Side-chain replacements in an antibody Fv against a Bacillales JAMM-motif protein

The site poses a problem of mixed chemistry: acidic and basic side chains lie among hydrophobic ones, on a surface built from helices, strands and loops. A binder has to cover nonpolar groups while compensating any polar group that it takes out of water. The target is a Bacillales protein annotated as proteasome lid subunit RPN8/RPN11, with a Jab1/MPN metalloenzyme (JAMM) motif. All structures and binding outcomes here are computed, not measured.

Target sequence: MGDAGRHNPLTGALDLTFDQHVFKTMIQHCLESRPLEACGLLSGKNDQGATTIFPMINILQKPDRFEMDPKQIREVLQHIKSKSNKLVGIYHSHPTAPPYPSKIDVAYANYPEVVYIIVSLMKPVPEVRCFRIVNHRIIPIQHRVM

Starting Fv: VH: QVQLQESGPGLVKPSETLSLTCTVSGFSRYGLVIHWVRQAPGKGLEWLGVITVNGRTDYNTPFTSRLTISVDTSKNQFSLKLSSVTAADTAVYYCARKFQQAFDHWGQGTLVTVSS VL: EIVLTQSPDFQSVTPKEKVTITCRASQSVLSSLHWYQQKPDQSPKLLIKHRSILASGIPSRFSGSGSGTDFTLTINSLEAEDAATYYCQQTHEIPLTFGQGTKLEIK

In silico complex, binder last:
Amino acid sequence: MGDAGRHNPLTGALDLTFDQHVFKTMIQHCLESRPLEACGLLSGKNDQGATTIFPMINILQKPDRFEMDPKQIREVLQHIKSKSNKLVGIYHSHPTAPPYPSKIDVAYANYPEVVYIIVSLMKPVPEVRCFRIVNHRIIPIQHRVM
Amino acid sequence: QVQLQESGPGLVKPSETLSLTCTVSGFSRYGLVIHWVRQAPGKGLEWLGVITVNGRTDYNTPFTSRLTISVDTSKNQFSLKLSSVTAADTAVYYCARKFQQAFDHWGQGTLVTVSS
Amino acid sequence: EIVLTQSPDFQSVTPKEKVTITCRASQSVLSSLHWYQQKPDQSPKLLIKHRSILASGIPSRFSGSGSGTDFTLTINSLEAEDAATYYCQQTHEIPLTFGQGTKLEIK
């Protein structure tokens, strides 16, 4: 059905810029949650900047899966809206896997417009990769920290 | 499973440096995040700072000039040094692990008295 | 920094009564508020995390609730071993802060 100017998402590669305090907090949250997957939400004034972080509870308490509490999600999204901000990213950690979306990550990715951030703790130095996930396709996104 | 134990001298003279060690067992060093909290006698809890196993730190604002938190990964030991102490630094000092955003394990605490 | 103000500072209560302790934050901490119990000469012990999630091994007579800036710890049928000081704590932003504490004594 109609190509309303969005038929090739790969040509619109989105850089995601993290405020330094957001990036530092994300890494600390992921590290302190081991051996479980950590997860959270990122917001900002536009869809290219992560200026606020919302660490969330992983209600599954699993090392290889995550799910956020729907009530907590609603509260955070309402808060983001009240600040005239946007949801720009969703992050989670891979305590023992590389920084790449798993089959489960792809199957449960419901927000094609946001950036998915994966923090791998498999190596001593955390590795961060960013992606958009659109119709089960994984699209790499570059990132930088300010 | 997870166990934390503080150790160090119980008496420190004014103007000297308070030095404590937190020994940790029962989890992987790659996921370890240790916080320091103190409690003056009869008073409430005061957060001092945090360190990751990679040595990254964050300090509560009043302590940024006097506080050093460090880690020796070969011994699973975390250290706290507080310089230029006064009687106001007399407190029980705790190390604690933050897990799923709350402090789920605390050491037994060690009293440090600052007195001439 | 976020200031947490507990109420009351002190309460003397009869066993089996319902006890309510409040914690008011100077700005919203969303759901990142936790409760600790500290008995005399002991380390703090986690009771409730994230506003309302009971920590492992904590009796069901303890519960937490709240929204935005106002949070409540409830003990539905006070027992003698609940004599302790209770602290709220926020982890929404650094510096992490604690309330001033609420001391409960049993009559």

Numbering runs sequentially along each chain and follows no antibody scheme. Binder residues are marked VH or VL. Each candidate is built on the incumbent, the best design so far, and compared with it.

VH Q101->Y, in CDR-H3, is predicted to bind much more weakly than the starting design. The glutamine rests against target H29 and P55 and hydrogen-bonds to the backbone of target M56. The tyrosine candidate yields no reliable model of the complex, so its contacts cannot be read. Plausibly, a rigid ring cannot fit where a slender amide reaches the target backbone. The starting design remains the incumbent.

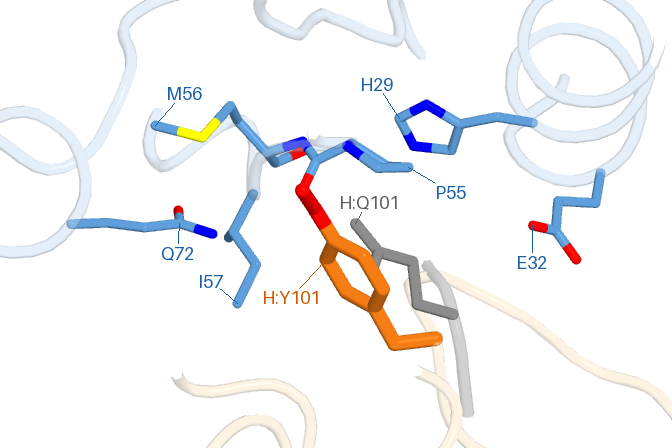
VH Q101->Y near target H29, P55 and M56, with the old side chain in gray, the new one in orange and target residues in blue. Dashes in these pictures mark polar contacts in a single prediction; a bond that most other predictions lack is treated as absent in the text.

VL R51->K, in CDR-L2, is predicted to destabilize the complex. The arginine forms a salt bridge with E75 on a target helix, while the lysine candidate is placed too uncertainly to describe. Since both residues are positive, the result suggests that arginine's reach or its broad hydrogen-bonding group matters beyond charge alone. Arginine stays.

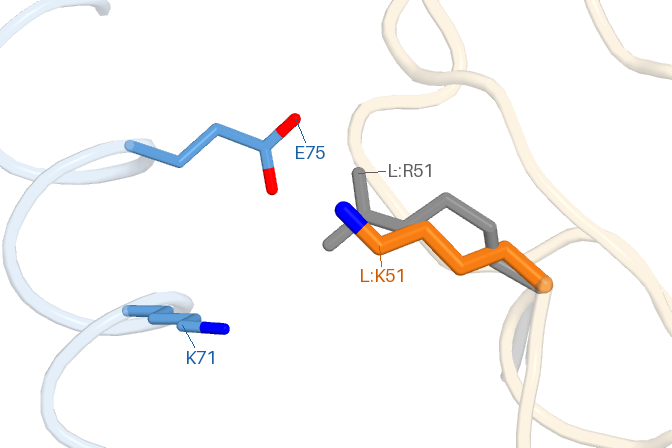
VL R51->K with target K71 and E75.

With VL S32->Y, in CDR-L1, the Fv is predicted to bind much more tightly. The serine has no consistent contact with the target. The tyrosine lies against target P55, in a strand, and hydrogen-bonds to its backbone, although neighboring VL S31 loses a hydrogen bond to target Q72. The larger side chain appears to span a gap that serine leaves open, more than repaying that loss. This candidate becomes the incumbent.

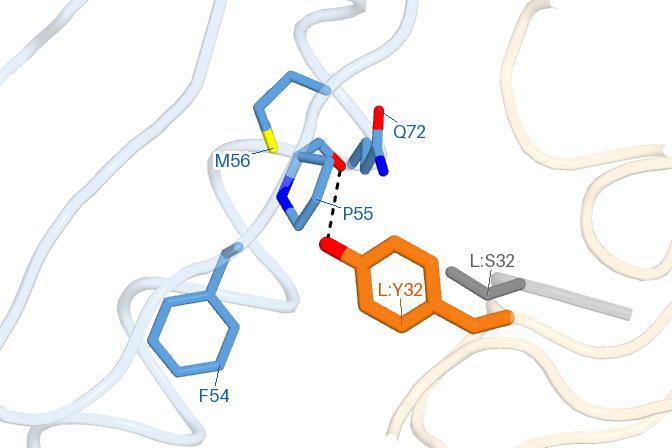
VL S32->Y beside target F54, P55, M56 and Q72.

The candidate carrying VL R51->F is predicted to bind more weakly. In the incumbent, the arginine pairs with target E75 but also sits near the positive charge of target K71. Phenylalanine removes both interactions and finds no lasting contact of its own. Elsewhere, VH T52 gains packing with target Q28, and VH D58 loses packing with target K24. The salt bridge seems worth more than relief from the nearby repulsion, and the arginine is retained.

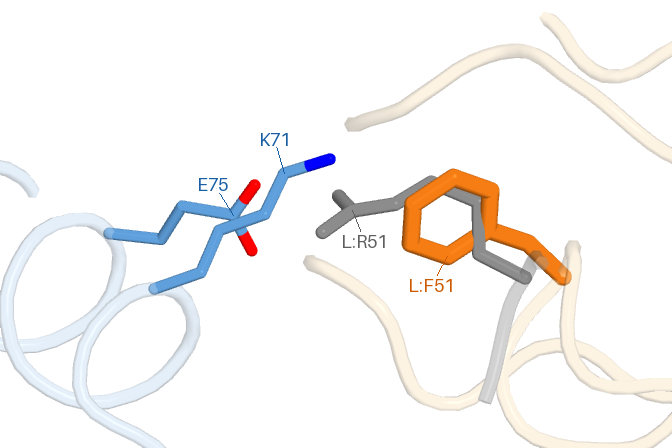
VL R51->F shown against target K71 and E75.

VL L30->I, in CDR-L1, is predicted to stabilize the complex. Leucine contacts target F54 and H79, and isoleucine keeps both while adding target E75. VL H92 also comes against target F54 and VH T52 against target Q28, whereas VH F99 leaves target L36. The two isomers are similarly hydrophobic, so the gain probably comes from shape: branching nearer the backbone may fit better where the target's strand meets its helix. The replacement is carried forward.

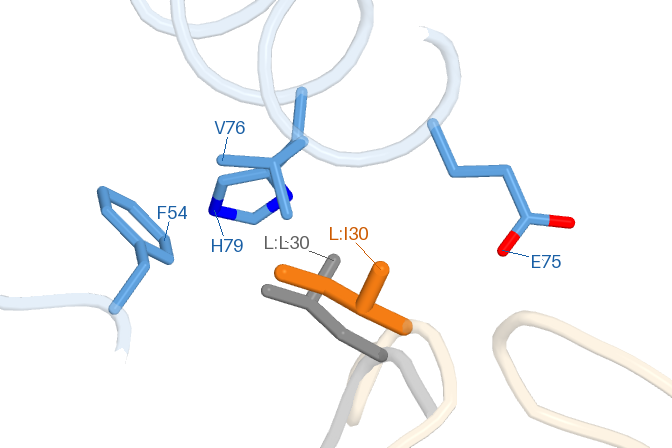
VL L30->I among target F54, E75, V76 and H79.

For VH K98->V, in CDR-H3, the prediction is weaker binding. Both side chains touch target E32, and the valine candidate even adds a backbone hydrogen bond between VH Q101 and that glutamate, so the contacts alone do not explain the decline. Lost electrostatic attraction is a reasonable guess, since the lysine forms a salt bridge with target E32 in the starting model, though not in the incumbent. Lysine is kept.

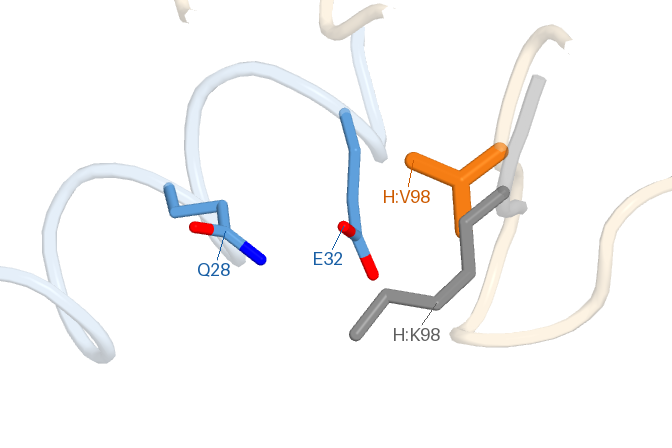
VH K98->V with target Q28 and E32.

VH D58->Y, in CDR-H2, is predicted to destabilize the complex severely. The aspartate makes a salt bridge with target K24, on a helix, whereas the tyrosine has no stable partner. The surroundings also shift: VH T57 loses its backbone hydrogen bond to target K24, and VH V33 and VH T52 both leave target L31. New contacts from VH V53 to target Q28 and from VH F99 to target E32 apparently fail to compensate. The charge pair may help hold this loop in position, and the incumbent stands.

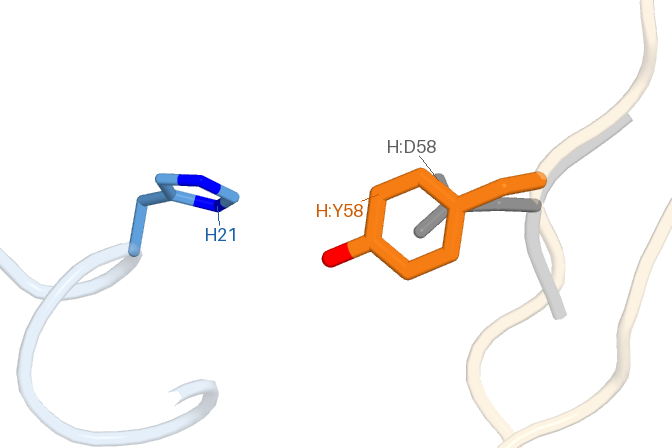
VH D58->Y near target H21, with the old binder superimposed on the new pose.

With VH D58->W, the Fv is predicted to bind far more weakly. Tryptophan does lie against target K24, and VL I30 gains contact with target V76, but the salt bridge is gone. Both aromatic replacements fare poorly whether or not they touch the lysine, which points to a need for negative charge, small size or both. The aspartate remains.

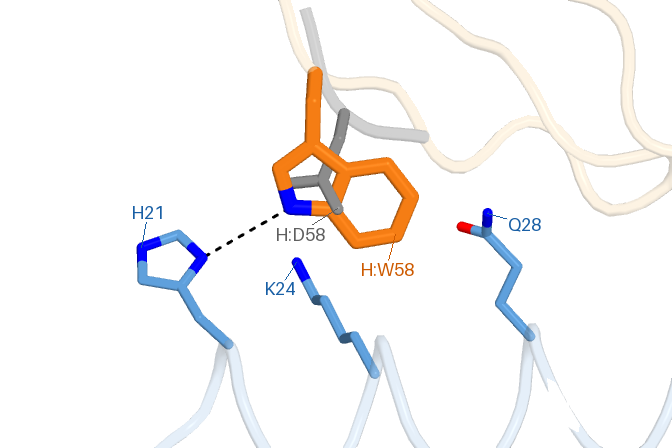
VH D58->W alongside target H21, K24 and Q28.

The VH D104->L candidate, altered in CDR-H3, is predicted to bind more tightly. Neither residue makes a persistent contact with the target, and the differences appear elsewhere. VH L32 now meets target L31, VH R97 hydrogen-bonds to the backbone of target E32, and VH F99 trades target S33 for target L36. The effect is probably indirect: removing a charge near the base of CDR-H3 may let the loop settle differently. This candidate takes over as the incumbent.

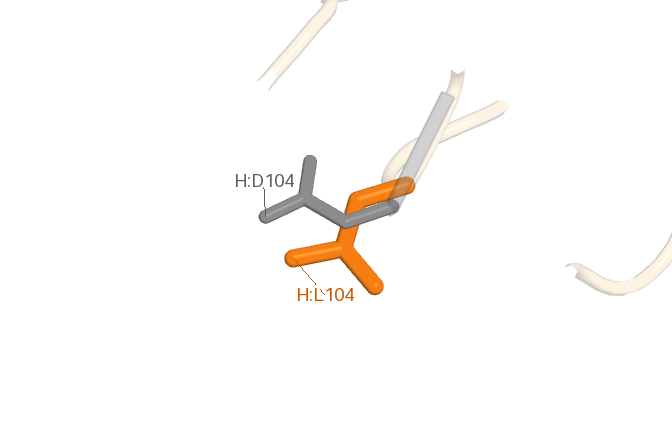
VH D104->L, with no target residue close enough to be drawn.

VH R56->D, a charge reversal in CDR-H2, is predicted to stabilize the complex. The arginine only grazes target F23, and the aspartate holds no regular contact, so no new bond accounts for the gain. One possibility is that a more negative loop suits the nearby positive charge of target K24, since electrostatic forces act without direct contact. The aspartate joins the incumbent.

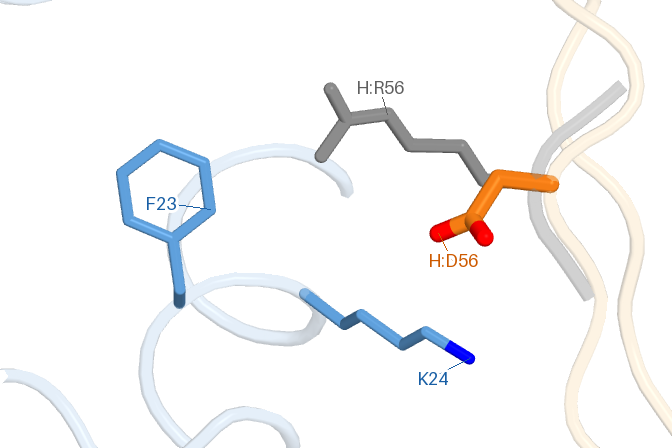
VH R56->D near target F23 and K24.

VH V33->S, in CDR-H1, gives a candidate predicted to bind much more weakly. The valine nestles against Q28, L31 and E32 on one face of a target helix, while serine merely brushes target Q28 and E32. VH L32 loses target L31 and R34, and VH T52 loses target L31 too. Gains between VH F99 and target S33 and between VL I53 and target I57 do not offset this. Valine likely supports a packing cluster that a smaller, polar residue cannot sustain, and it is retained.

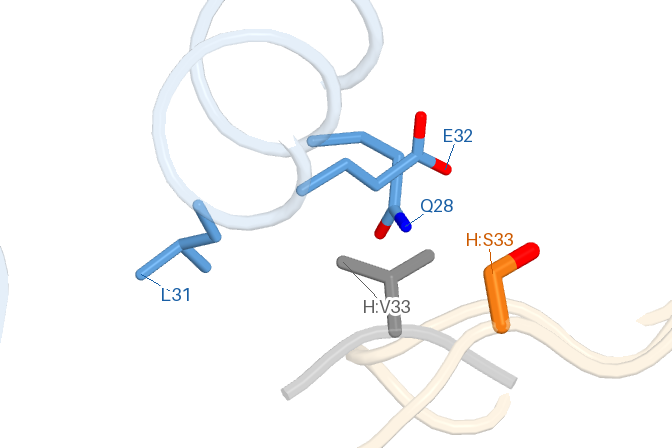
VH V33->S facing target Q28, L31 and E32.

VH F99->S, in CDR-H3, leaves predicted binding about the same. The phenylalanine touches L36 in a target loop, and serine gives up that contact without making another. The ring's partners vary among earlier candidates, consistent with a loosely held contact that contributes little. With no clear gain, the incumbent is unchanged.

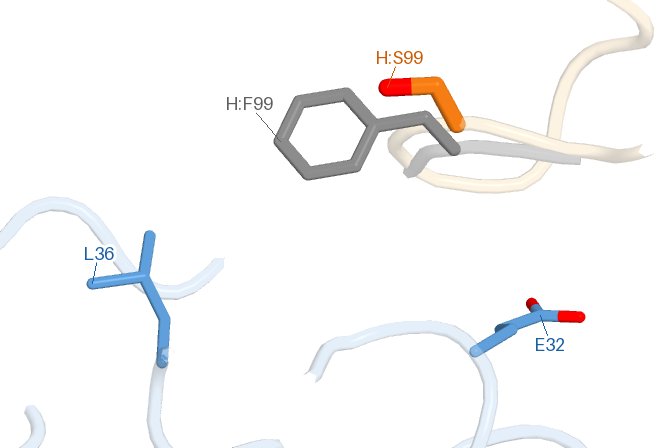
VH F99->S with target E32 and L36.

With VL Y32->F, the complex is predicted to be about as stable as before. The tyrosine contacts target F54 and P55 and hydrogen-bonds to the proline's backbone. Phenylalanine loses the proline interactions but keeps target F54 and reaches target V76, as VL I30 now does. Set against the original serine, this suggests that the aromatic ring supplies most of the benefit, with the hydroxyl either dispensable or offset by new packing. Tyrosine stays in the incumbent.

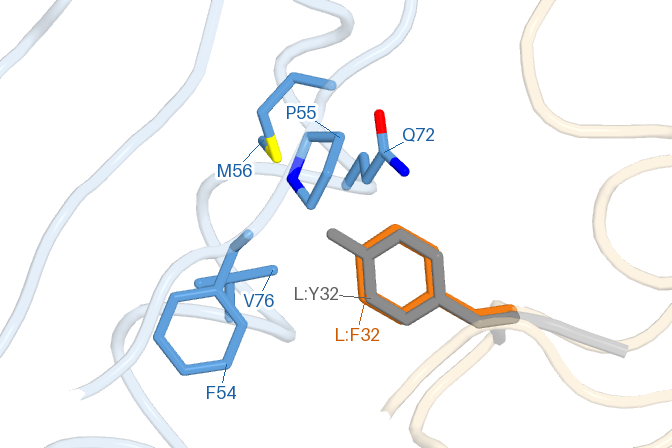
VL Y32->F among target F54, P55, Q72 and V76.

VL H50->I, in CDR-L2, makes no appreciable difference to predicted binding. Histidine and isoleucine both rest on I57 in a target loop. That contact seems to require a packing surface and no particular property of the imidazole ring. The replacement is not carried forward.

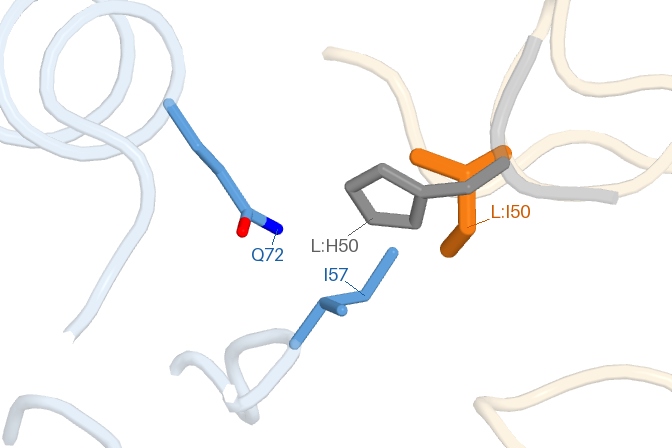
VL H50->I beside target I57 and Q72.

The best design overall carries VL S32->Y, VL L30->I, VH D104->L and VH R56->D. It is predicted to bind much more tightly than the starting Fv, and its interface is modelled with confidence.

Final Fv: VH: QVQLQESGPGLVKPSETLSLTCTVSGFSRYGLVIHWVRQAPGKGLEWLGVITVNGDTDYNTPFTSRLTISVDTSKNQFSLKLSSVTAADTAVYYCARKFQQAFLHWGQGTLVTVSS VL: EIVLTQSPDFQSVTPKEKVTITCRASQSVISYLHWYQQKPDQSPKLLIKHRSILASGIPSRFSGSGSGTDFTLTINSLEAEDAATYYCQQTHEIPLTFGQGTKLEIK

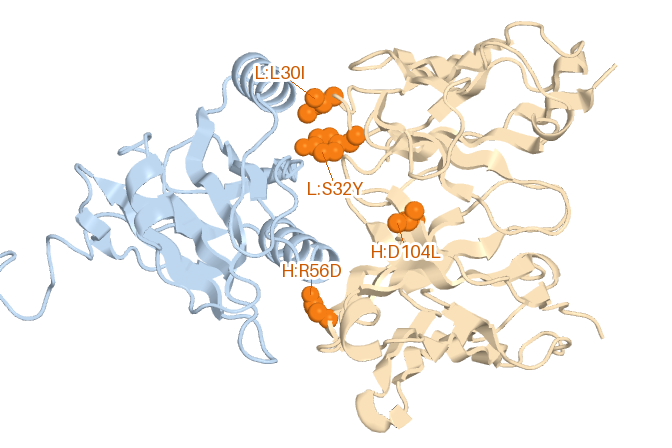
The whole final complex, with the target in pale blue, the binder in pale orange and the side chains that differ from the start as orange spheres.

Along the target helix that bears K24, Q28, L31 and E32, the predictions favor compact nonpolar packing flanked by complementary charges. That means valine at VH 33, aspartate at VH 58 opposite target K24, and lysine at VH 98 near target E32. Around target F54 and P55, they favor an aromatic ring at VL 32, either tyrosine or phenylalanine, with isoleucine over leucine at VL 30 and glutamine over tyrosine at VH 101. Opposite target E75, arginine is the best of the residues tried at VL 51.

Positions without direct contact also count, with leucine preferred at VH 104 and aspartate at VH 56, although the reasons are uncertain. Conversely, VH 99 and VL 50 touch the target yet tolerate the one replacement tried at each. The predictions argue against putting aromatic bulk in place of the salt-bridging residues or VH Q101, removing the charge at VH 98, and leaving a small polar side chain at VH 33 or VL 32.